Antibody variants against a DUF1659 domain-containing protein

The starting design is an antibody Fv that sits across a helix and neighbouring loop of a DUF1659 domain-containing protein from Selenomonadaceae. Every structure and binding effect here is computed, not measured.

Target: MARKDATSKVTLKVITGVGADGKTVYKNRTISGIAATLTDADALAVGRGFGALQKHGLSLVTRTDTAVLED

Starting design: VH: QVQLQQSGAELVRPGTSVKMSCKAAGYTFTLYFMGWIKQRPGHGLEWIGDIFPRVSVANYNEKFKVKATLTADTSSVTAYMQLSSLTSEDSAIYYCTRRGRAGLAYWGQGTLVTVSA VL: DIVMTQSPSSLAMSVGQKVTLSCKSSQSSSDDDDGDHYFAWYQQKPGQSPKMLVYFASNLASGVPDRFIGSGSGTDFTLTISSVQAEDLADYFCQQVDFMPITFGAGTKLELK

Numbering runs sequentially along each chain. Heavy-chain Phe33 and Phe52 cover the target's helical face from Ala45 to Leu53, while heavy-chain Arg54 pairs with target Asp42. In the light chain, aspartates of CDR-L1 reach target Arg29, Lys55 and His56. Each variant is compared with the parent sequence, meaning the best design so far.

1. What follows from heavy-chain p.Arg101Lys with light-chain p.Asp33Gly/p.Phe99Ile? The modelled interaction gets stronger. In CDR-H3, Lys101 keeps arginine's backbone hydrogen bond to target Ala52 and its packing on Gln54, and adds contact with Lys55. Light-chain Gly33 gives up packing on target Thr16 and only grazes Lys27, while position 99 has no steady contact either way. No swap can be credited alone, and all three carry forward.

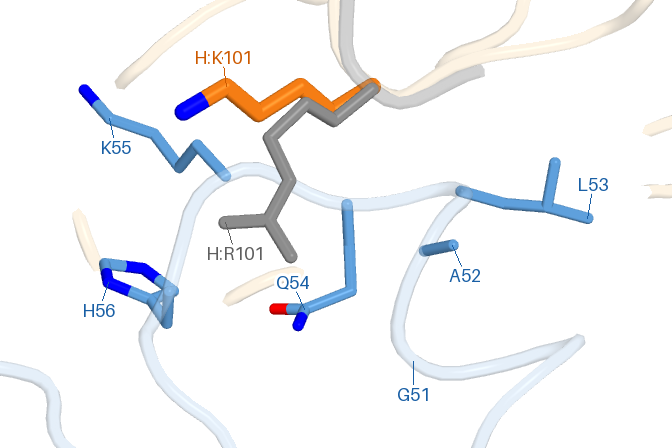
Heavy-chain p.Arg101Lys near target Ala52, Gln54 and Lys55, with the old side chain gray, the new one orange and the target blue. Dashes in these pictures mark polar contacts in a single prediction; the text follows the consensus of the predictions, so the two can differ.

2. How does heavy-chain p.Gly100Asp with light-chain p.Gly33Asp/p.His37Asp fare? It ranks worse. Heavy-chain Asp100, like glycine, only brushes target Ala52 and Leu53, and neither new light-chain aspartate finds a steady partner. Added charge without a salt bridge may be the cost.

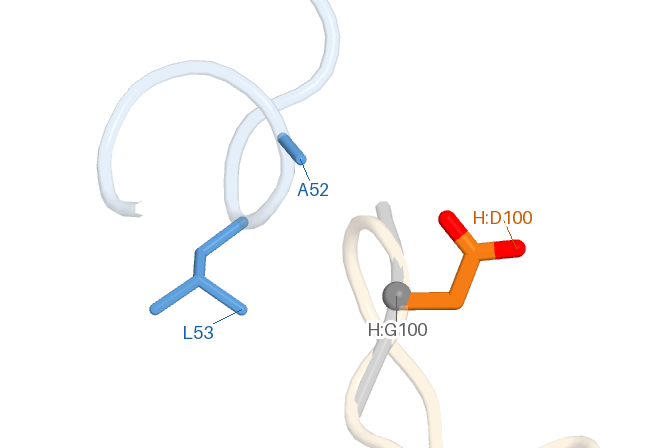
Heavy-chain p.Gly100Asp beside target Ala52 and Leu53.

3. What does heavy-chain p.Tyr32Phe/p.Phe33Trp do in CDR-H1? The predicted effect is negative. Trp33 retains packing on target Gly49, Phe50 and Leu53 and adds a hydrogen bond to the Gly49 backbone, but Phe32 loses tyrosine's contact with target Ala52. That loss or the bulkier ring may outweigh the new bond.

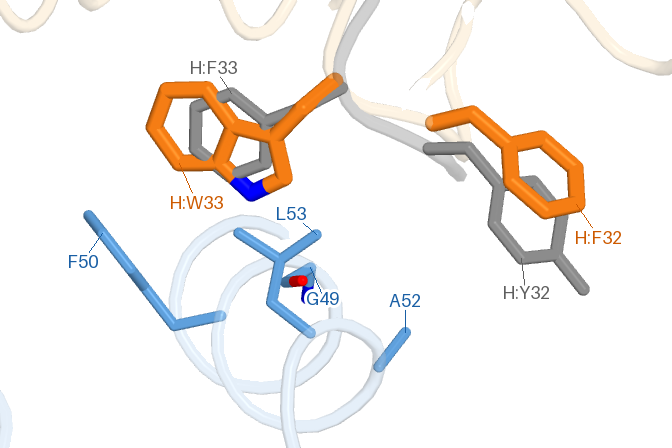
Heavy-chain p.Tyr32Phe/p.Phe33Trp with target Gly49, Phe50, Ala52 and Leu53.

4. Where does light-chain p.Gly33Asp/p.Phe39Ile/p.Met100Leu lead? The modelled interaction weakens. Position 33 moves from grazing target Lys27 to grazing His56, and positions 39 and 100 make no steady contact. Light-chain Asp31 gains a salt bridge to target Lys27 while Asp34 loses its hydrogen bond to target His56, suggesting an unhelpful shift of CDR-L1.

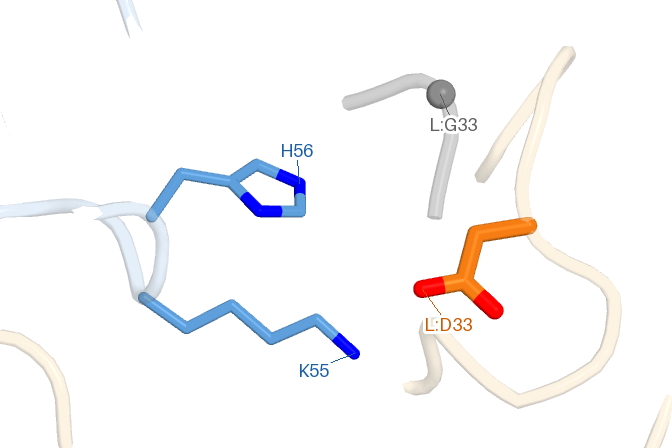
Light-chain p.Gly33Asp near target Lys55 and His56, with the old binder laid onto the new pose.

5. What about heavy-chain p.Gly100Asp with light-chain p.Phe39Ile? This variant ranks worse. Asp100 again offers a charge to nonpolar target Ala52 and Leu53, hardly touching them, and Ile39 stays off the target. The hydrogen bond from light-chain Asp34 to target His56 also disappears, which may contribute.

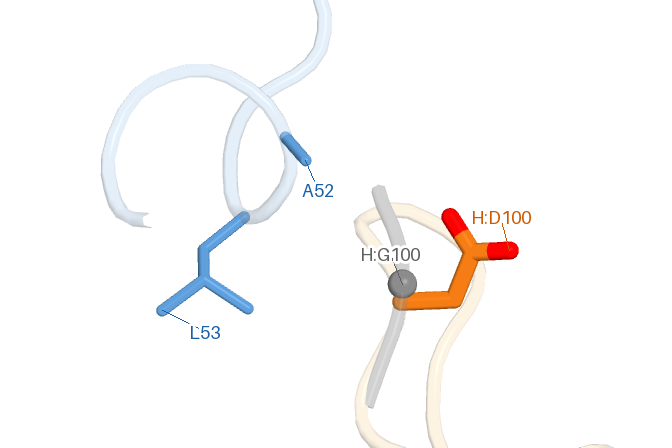
Heavy-chain p.Gly100Asp next to target Ala52 and Leu53.

6. How does heavy-chain p.Gly100Leu with light-chain p.Asp36Glu compare? The predicted effect is strongly negative, and the complex cannot be placed reliably. In the parent sequence, Gly100 lies near target Ala52 and Leu53, and Asp36 pairs with target Lys55. Leucine might crowd the helix, or the longer acid might misalign that pair.

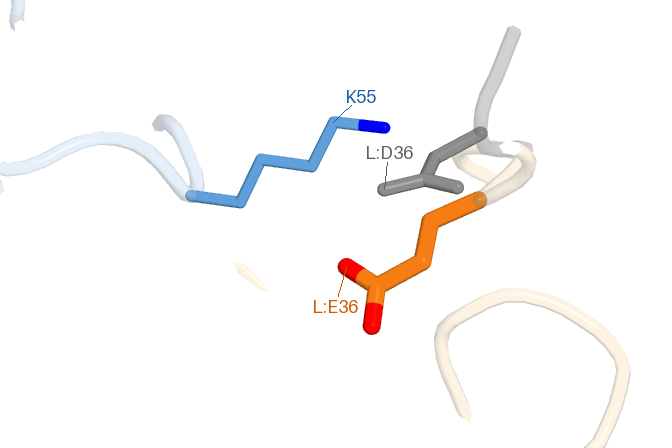
Light-chain p.Asp36Glu with target Lys55.

7. What comes of heavy-chain p.Phe33Trp/p.Phe52Trp with light-chain p.Asp36Trp? It ranks far worse, with no trustworthy pose. The phenylalanines previously covered target Ala45, Val46, Gly49, Phe50 and Leu53, where larger rings may not fit. Tryptophan also cannot replace Asp36's salt bridge to target Lys55.

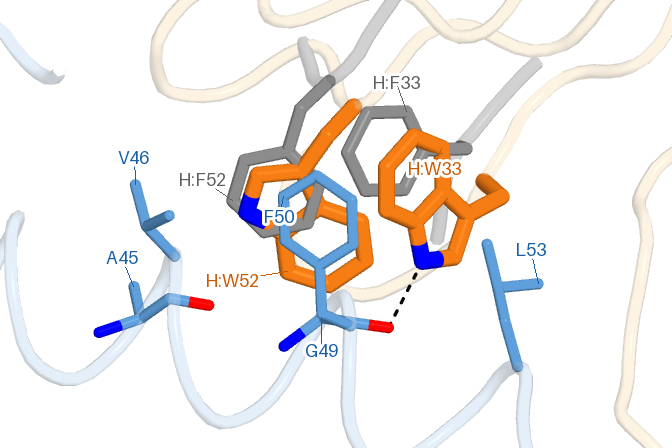
Heavy-chain p.Phe33Trp/p.Phe52Trp with target Ala45, Val46, Gly49, Phe50 and Leu53.

8. What is the effect of heavy-chain p.Tyr32Leu/p.Phe33Tyr/p.Arg54Lys? The modelled interaction gets much weaker, and its geometry is uncertain. The swaps alter residues that met target Ala52, the Gly49/Phe50/Leu53 patch and Asp42, respectively. Tyr33's hydroxyl may suit that nonpolar patch poorly, but the cause cannot be isolated.

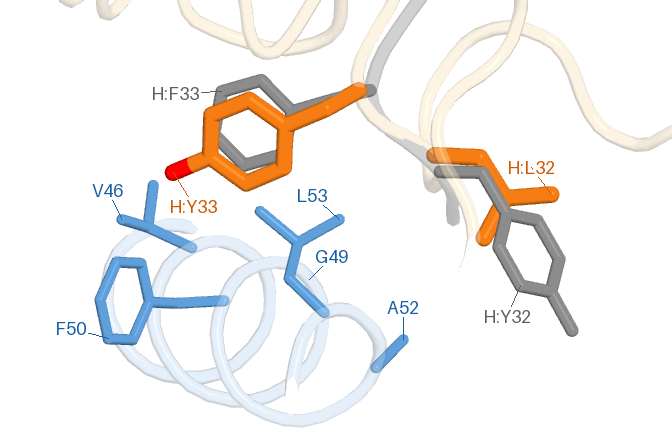
Heavy-chain p.Tyr32Leu/p.Phe33Tyr near target Gly49, Phe50, Ala52 and Leu53.

9. How does heavy-chain p.Phe33Ser with light-chain p.Asp32Gly/p.Tyr38Phe rank? Far worse, without a dependable pose. Serine removes the ring that covered target Gly49, Phe50 and Leu53. The light-chain swaps alter Asp32, which had a backbone hydrogen bond with target Lys27, and remove Tyr38's hydroxyl, the likely partner of the target Lys55 backbone. Any of these could matter.

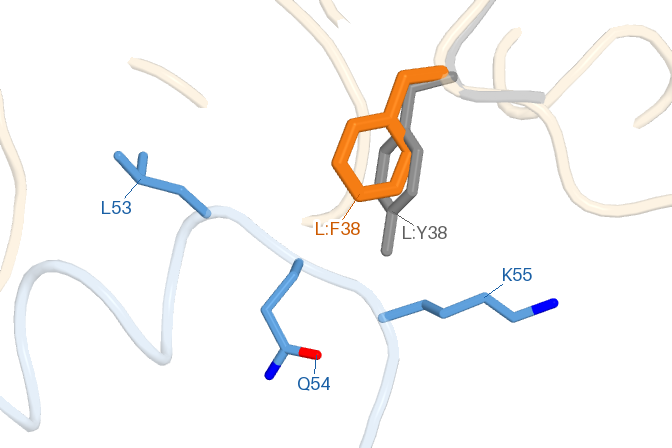
Light-chain p.Tyr38Phe near target Leu53, Gln54 and Lys55, with the variant laid onto the earlier design's pose.

10. What happens with light-chain p.Phe39Ile/p.Pro101Ser? The predicted effect is positive. Neither position contacts the target steadily, before or after. However, light-chain Asp98 now forms a salt bridge with target Arg29, and Ile99 packs against target Arg29 and Phe50. Replacing proline may let CDR-L3 settle onto the target, although its role is not separated from that of Ile39. Both swaps join the parent sequence.

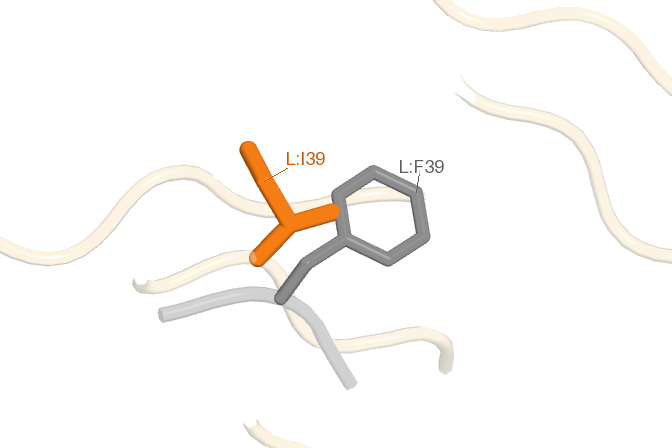
Light-chain p.Phe39Ile, with no target residue close enough to draw.

11. How does heavy-chain p.Phe52Tyr/p.Lys101Ile with light-chain p.Asp32Pro perform? The modelled interaction is weaker. Tyr52 preserves packing on target Ala45, Val46 and Gly49, but Ile101 keeps only target Gln54, losing Lys55 and the Ala52 hydrogen bond. Light-chain Pro32 loses target Thr16, and Tyr38 stops packing on target Lys55. New contacts from heavy-chain Val55 and Val57 to target Val46 apparently do not compensate.

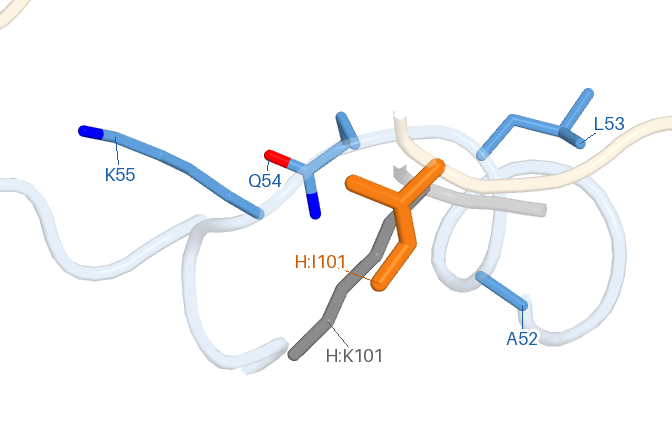
Heavy-chain p.Lys101Ile beside target Ala52, Leu53, Gln54 and Lys55.

12. What results from heavy-chain p.Arg99Leu/p.Lys101Met with light-chain p.Ile99Val? The variant ranks far worse. Heavy-chain Leu99 still meets target Leu53, and Met101 retains the bond to target Ala52 while adding Leu53. The shorter light-chain Val99 keeps target Arg29 and Phe50 but loses Ile31 and Gln54. Thinner packing or the removal of positive charge from CDR-H3 could be responsible.

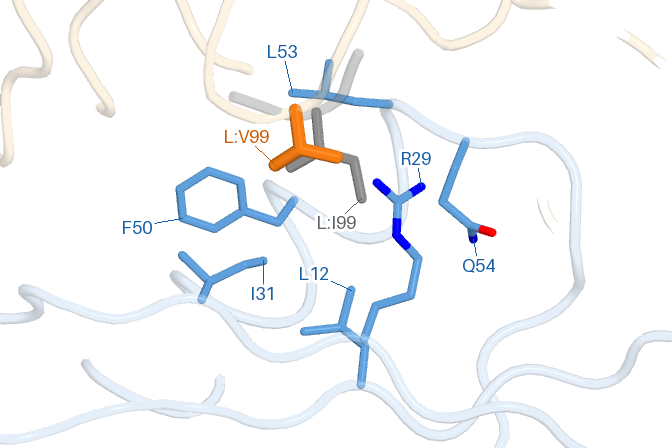
Light-chain p.Ile99Val among target Arg29, Ile31, Phe50 and Gln54.

13. Where does heavy-chain p.Ala102Lys with light-chain p.Asp34Ile/p.Met100Leu land? It ranks better, though the contacts do not explain why. Heavy-chain position 102 remains without a steady partner. Light-chain Ile34 surrenders a salt bridge to target Lys55 and a hydrogen bond to His56, only skimming Val14, Gln54 and His56. Light-chain Leu100 packs on target Ile31 and Phe50 as methionine did, while Ile99 loses target Arg29. All three swaps are kept.

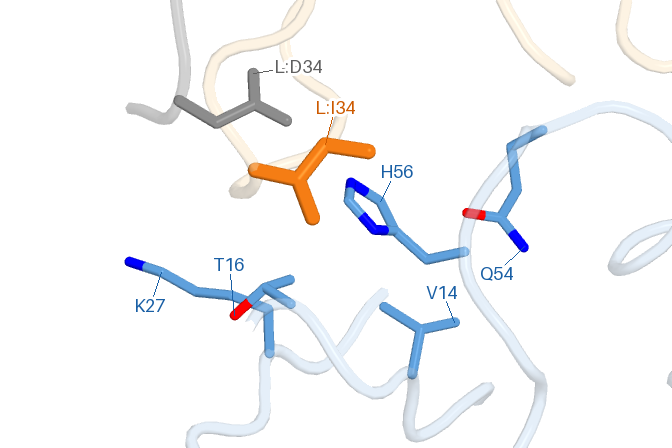
Light-chain p.Asp34Ile near target Val14, Gln54 and His56, with the old binder laid onto the new pose.

14. What does heavy-chain p.Phe33Ile/p.Arg54Lys with light-chain p.His37Ser bring? The predicted effect is negative. Ile33 touches the same target Gly49, Phe50 and Leu53, perhaps less snugly than a flat ring. Lys54 keeps the salt bridge to target Asp42 but loses packing on Ala45. Light-chain position 37 still has no steady contact, and Ile99 regains target Arg29.

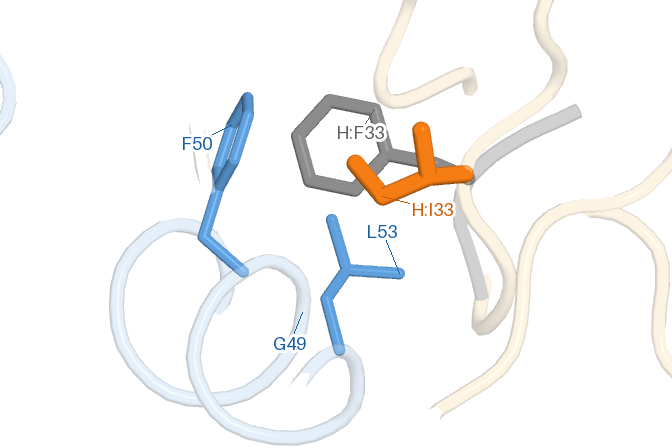
Heavy-chain p.Phe33Ile against target Gly49, Phe50 and Leu53.

15. How about heavy-chain p.Phe33Leu with light-chain p.Ile34Asp/p.Ile99Leu? The modelled interaction weakens sharply. Leu33 keeps phenylalanine's partners, and light-chain Asp34 and Asp32 hydrogen-bond to target His56. Light-chain Leu99 retains target Phe50 but trades Leu53 and Gln54 for Arg29. Side-chain shape around target Phe50 and Leu53 may matter more than added polar bonds.

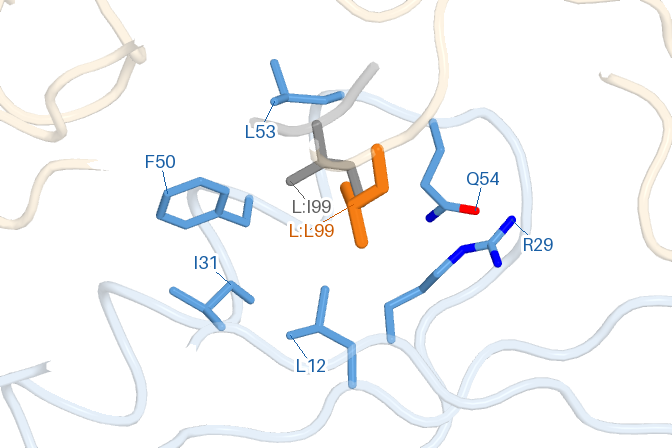
Light-chain p.Ile99Leu among target Arg29, Phe50, Leu53 and Gln54.

16. What follows from heavy-chain p.Phe33Ile/p.Lys101Pro? This pair ranks far worse. Ile33 again reaches target Gly49, Phe50 and Leu53. Pro101 keeps target Gln54 but loses the backbone bond to Ala52, plausibly because proline restricts the loop and lacks an amide hydrogen. Light-chain Ile99 also loses target Leu53.

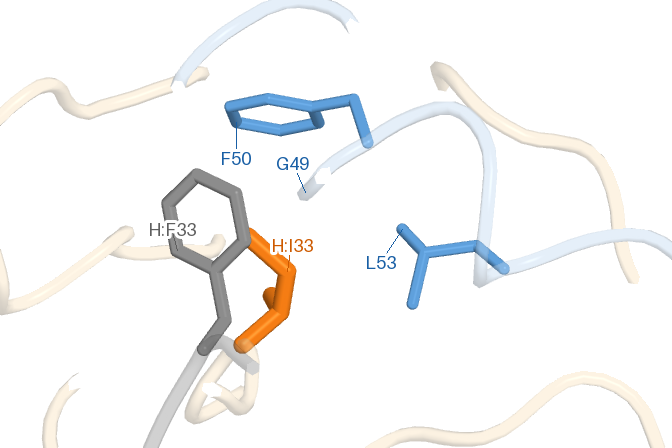
Heavy-chain p.Phe33Ile facing target Gly49, Phe50 and Leu53.

17. How does heavy-chain p.Lys101Leu with light-chain p.Gly33Arg/p.Leu100Gln fare? The predicted effect is negative. Leu101 packs on target Gln54 and Lys55 but loses the Ala52 bond, and light-chain Arg33 finds no steady partner. Light-chain Gln100 hydrogen-bonds to target Arg29, yet both it and Ile99 leave target Phe50. Uncovering that nonpolar ring may be costly.

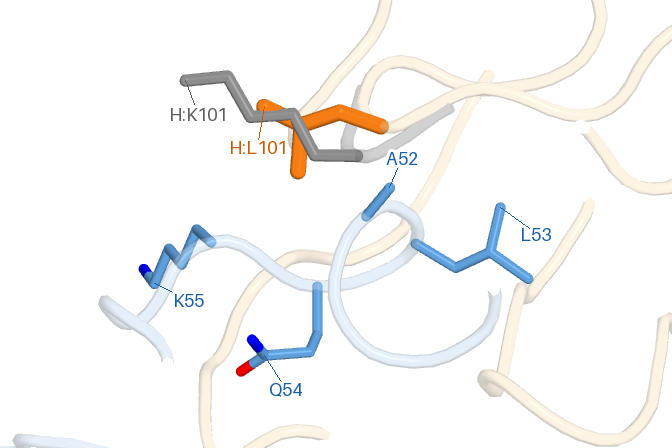
Heavy-chain p.Lys101Leu near target Ala52, Gln54 and Lys55.

18. What comes of heavy-chain p.Lys101Leu with light-chain p.Ile34Gln/p.Asp98Tyr? The modelled interaction gets much weaker. Leu101 again loses the bond to target Ala52. Light-chain Gln34 packs on target His56, but Tyr98 forfeits the salt bridge to target Arg29, and Ile99 loses target Leu53. Losing that charge pair may help explain the larger drop than in the previous variant.

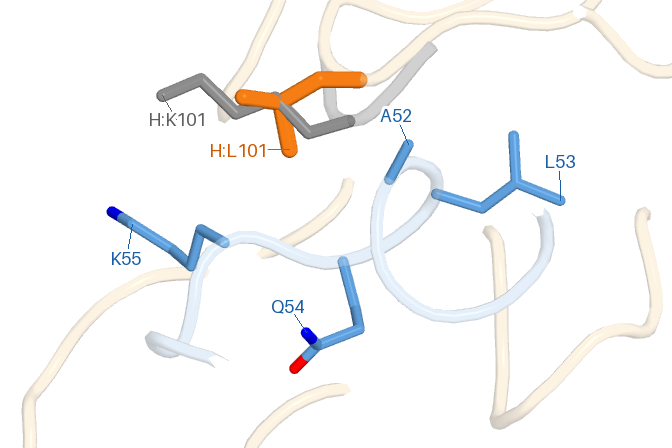
Heavy-chain p.Lys101Leu beside target Ala52, Leu53, Gln54 and Lys55.

The best design is variant 13, which ranks far better than the start and has a confidently predicted interface. It carries heavy-chain p.Arg101Lys/p.Ala102Lys and light-chain p.Asp33Gly/p.Asp34Ile/p.Phe39Ile/p.Phe99Ile/p.Met100Leu/p.Pro101Ser.

Final design: VH: QVQLQQSGAELVRPGTSVKMSCKAAGYTFTLYFMGWIKQRPGHGLEWIGDIFPRVSVANYNEKFKVKATLTADTSSVTAYMQLSSLTSEDSAIYYCTRRGKKGLAYWGQGTLVTVSA VL: DIVMTQSPSSLAMSVGQKVTLSCKSSQSSSDDGIGDHYIAWYQQKPGQSPKMLVYFASNLASGVPDRFIGSGSGTDFTLTISSVQAEDLADYFCQQVDILSITFGAGTKLELK

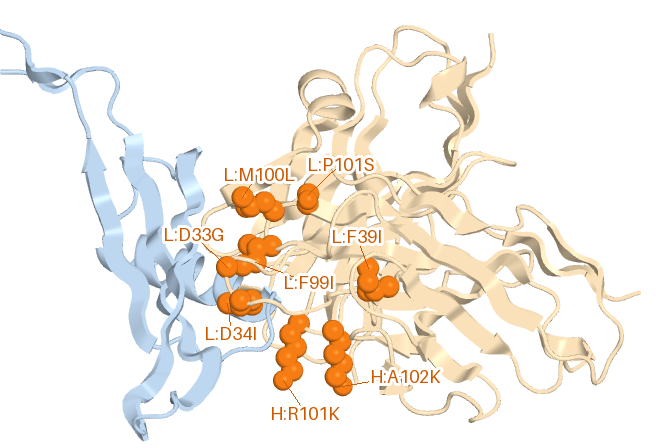
The whole final complex, with the target pale blue, the binder pale orange and side chains that differ from the start as orange spheres.

For this target, the predictions favor well-fitted nonpolar cover of the helix: heavy-chain Phe33 over target Gly49, Phe50 and Leu53, heavy-chain Phe52 over target Ala45 and Val46, and light-chain Ile99 and Leu100 around target Phe50. They favor charge pairs on either side, heavy-chain Arg54 with target Asp42 and light-chain Asp98 with target Arg29. Backbone hydrogen bonds from heavy-chain Lys101 to target Ala52 and from light-chain Tyr38 to the target Lys55 main chain complete the interface.

The predictions argue against replacing heavy-chain Phe33, enlarging heavy-chain Gly100, putting a nonpolar residue at heavy-chain 101, or restoring aspartates at light-chain 33 and 34. Because swaps always come in groups, these preferences describe patterns across variants rather than isolated effects.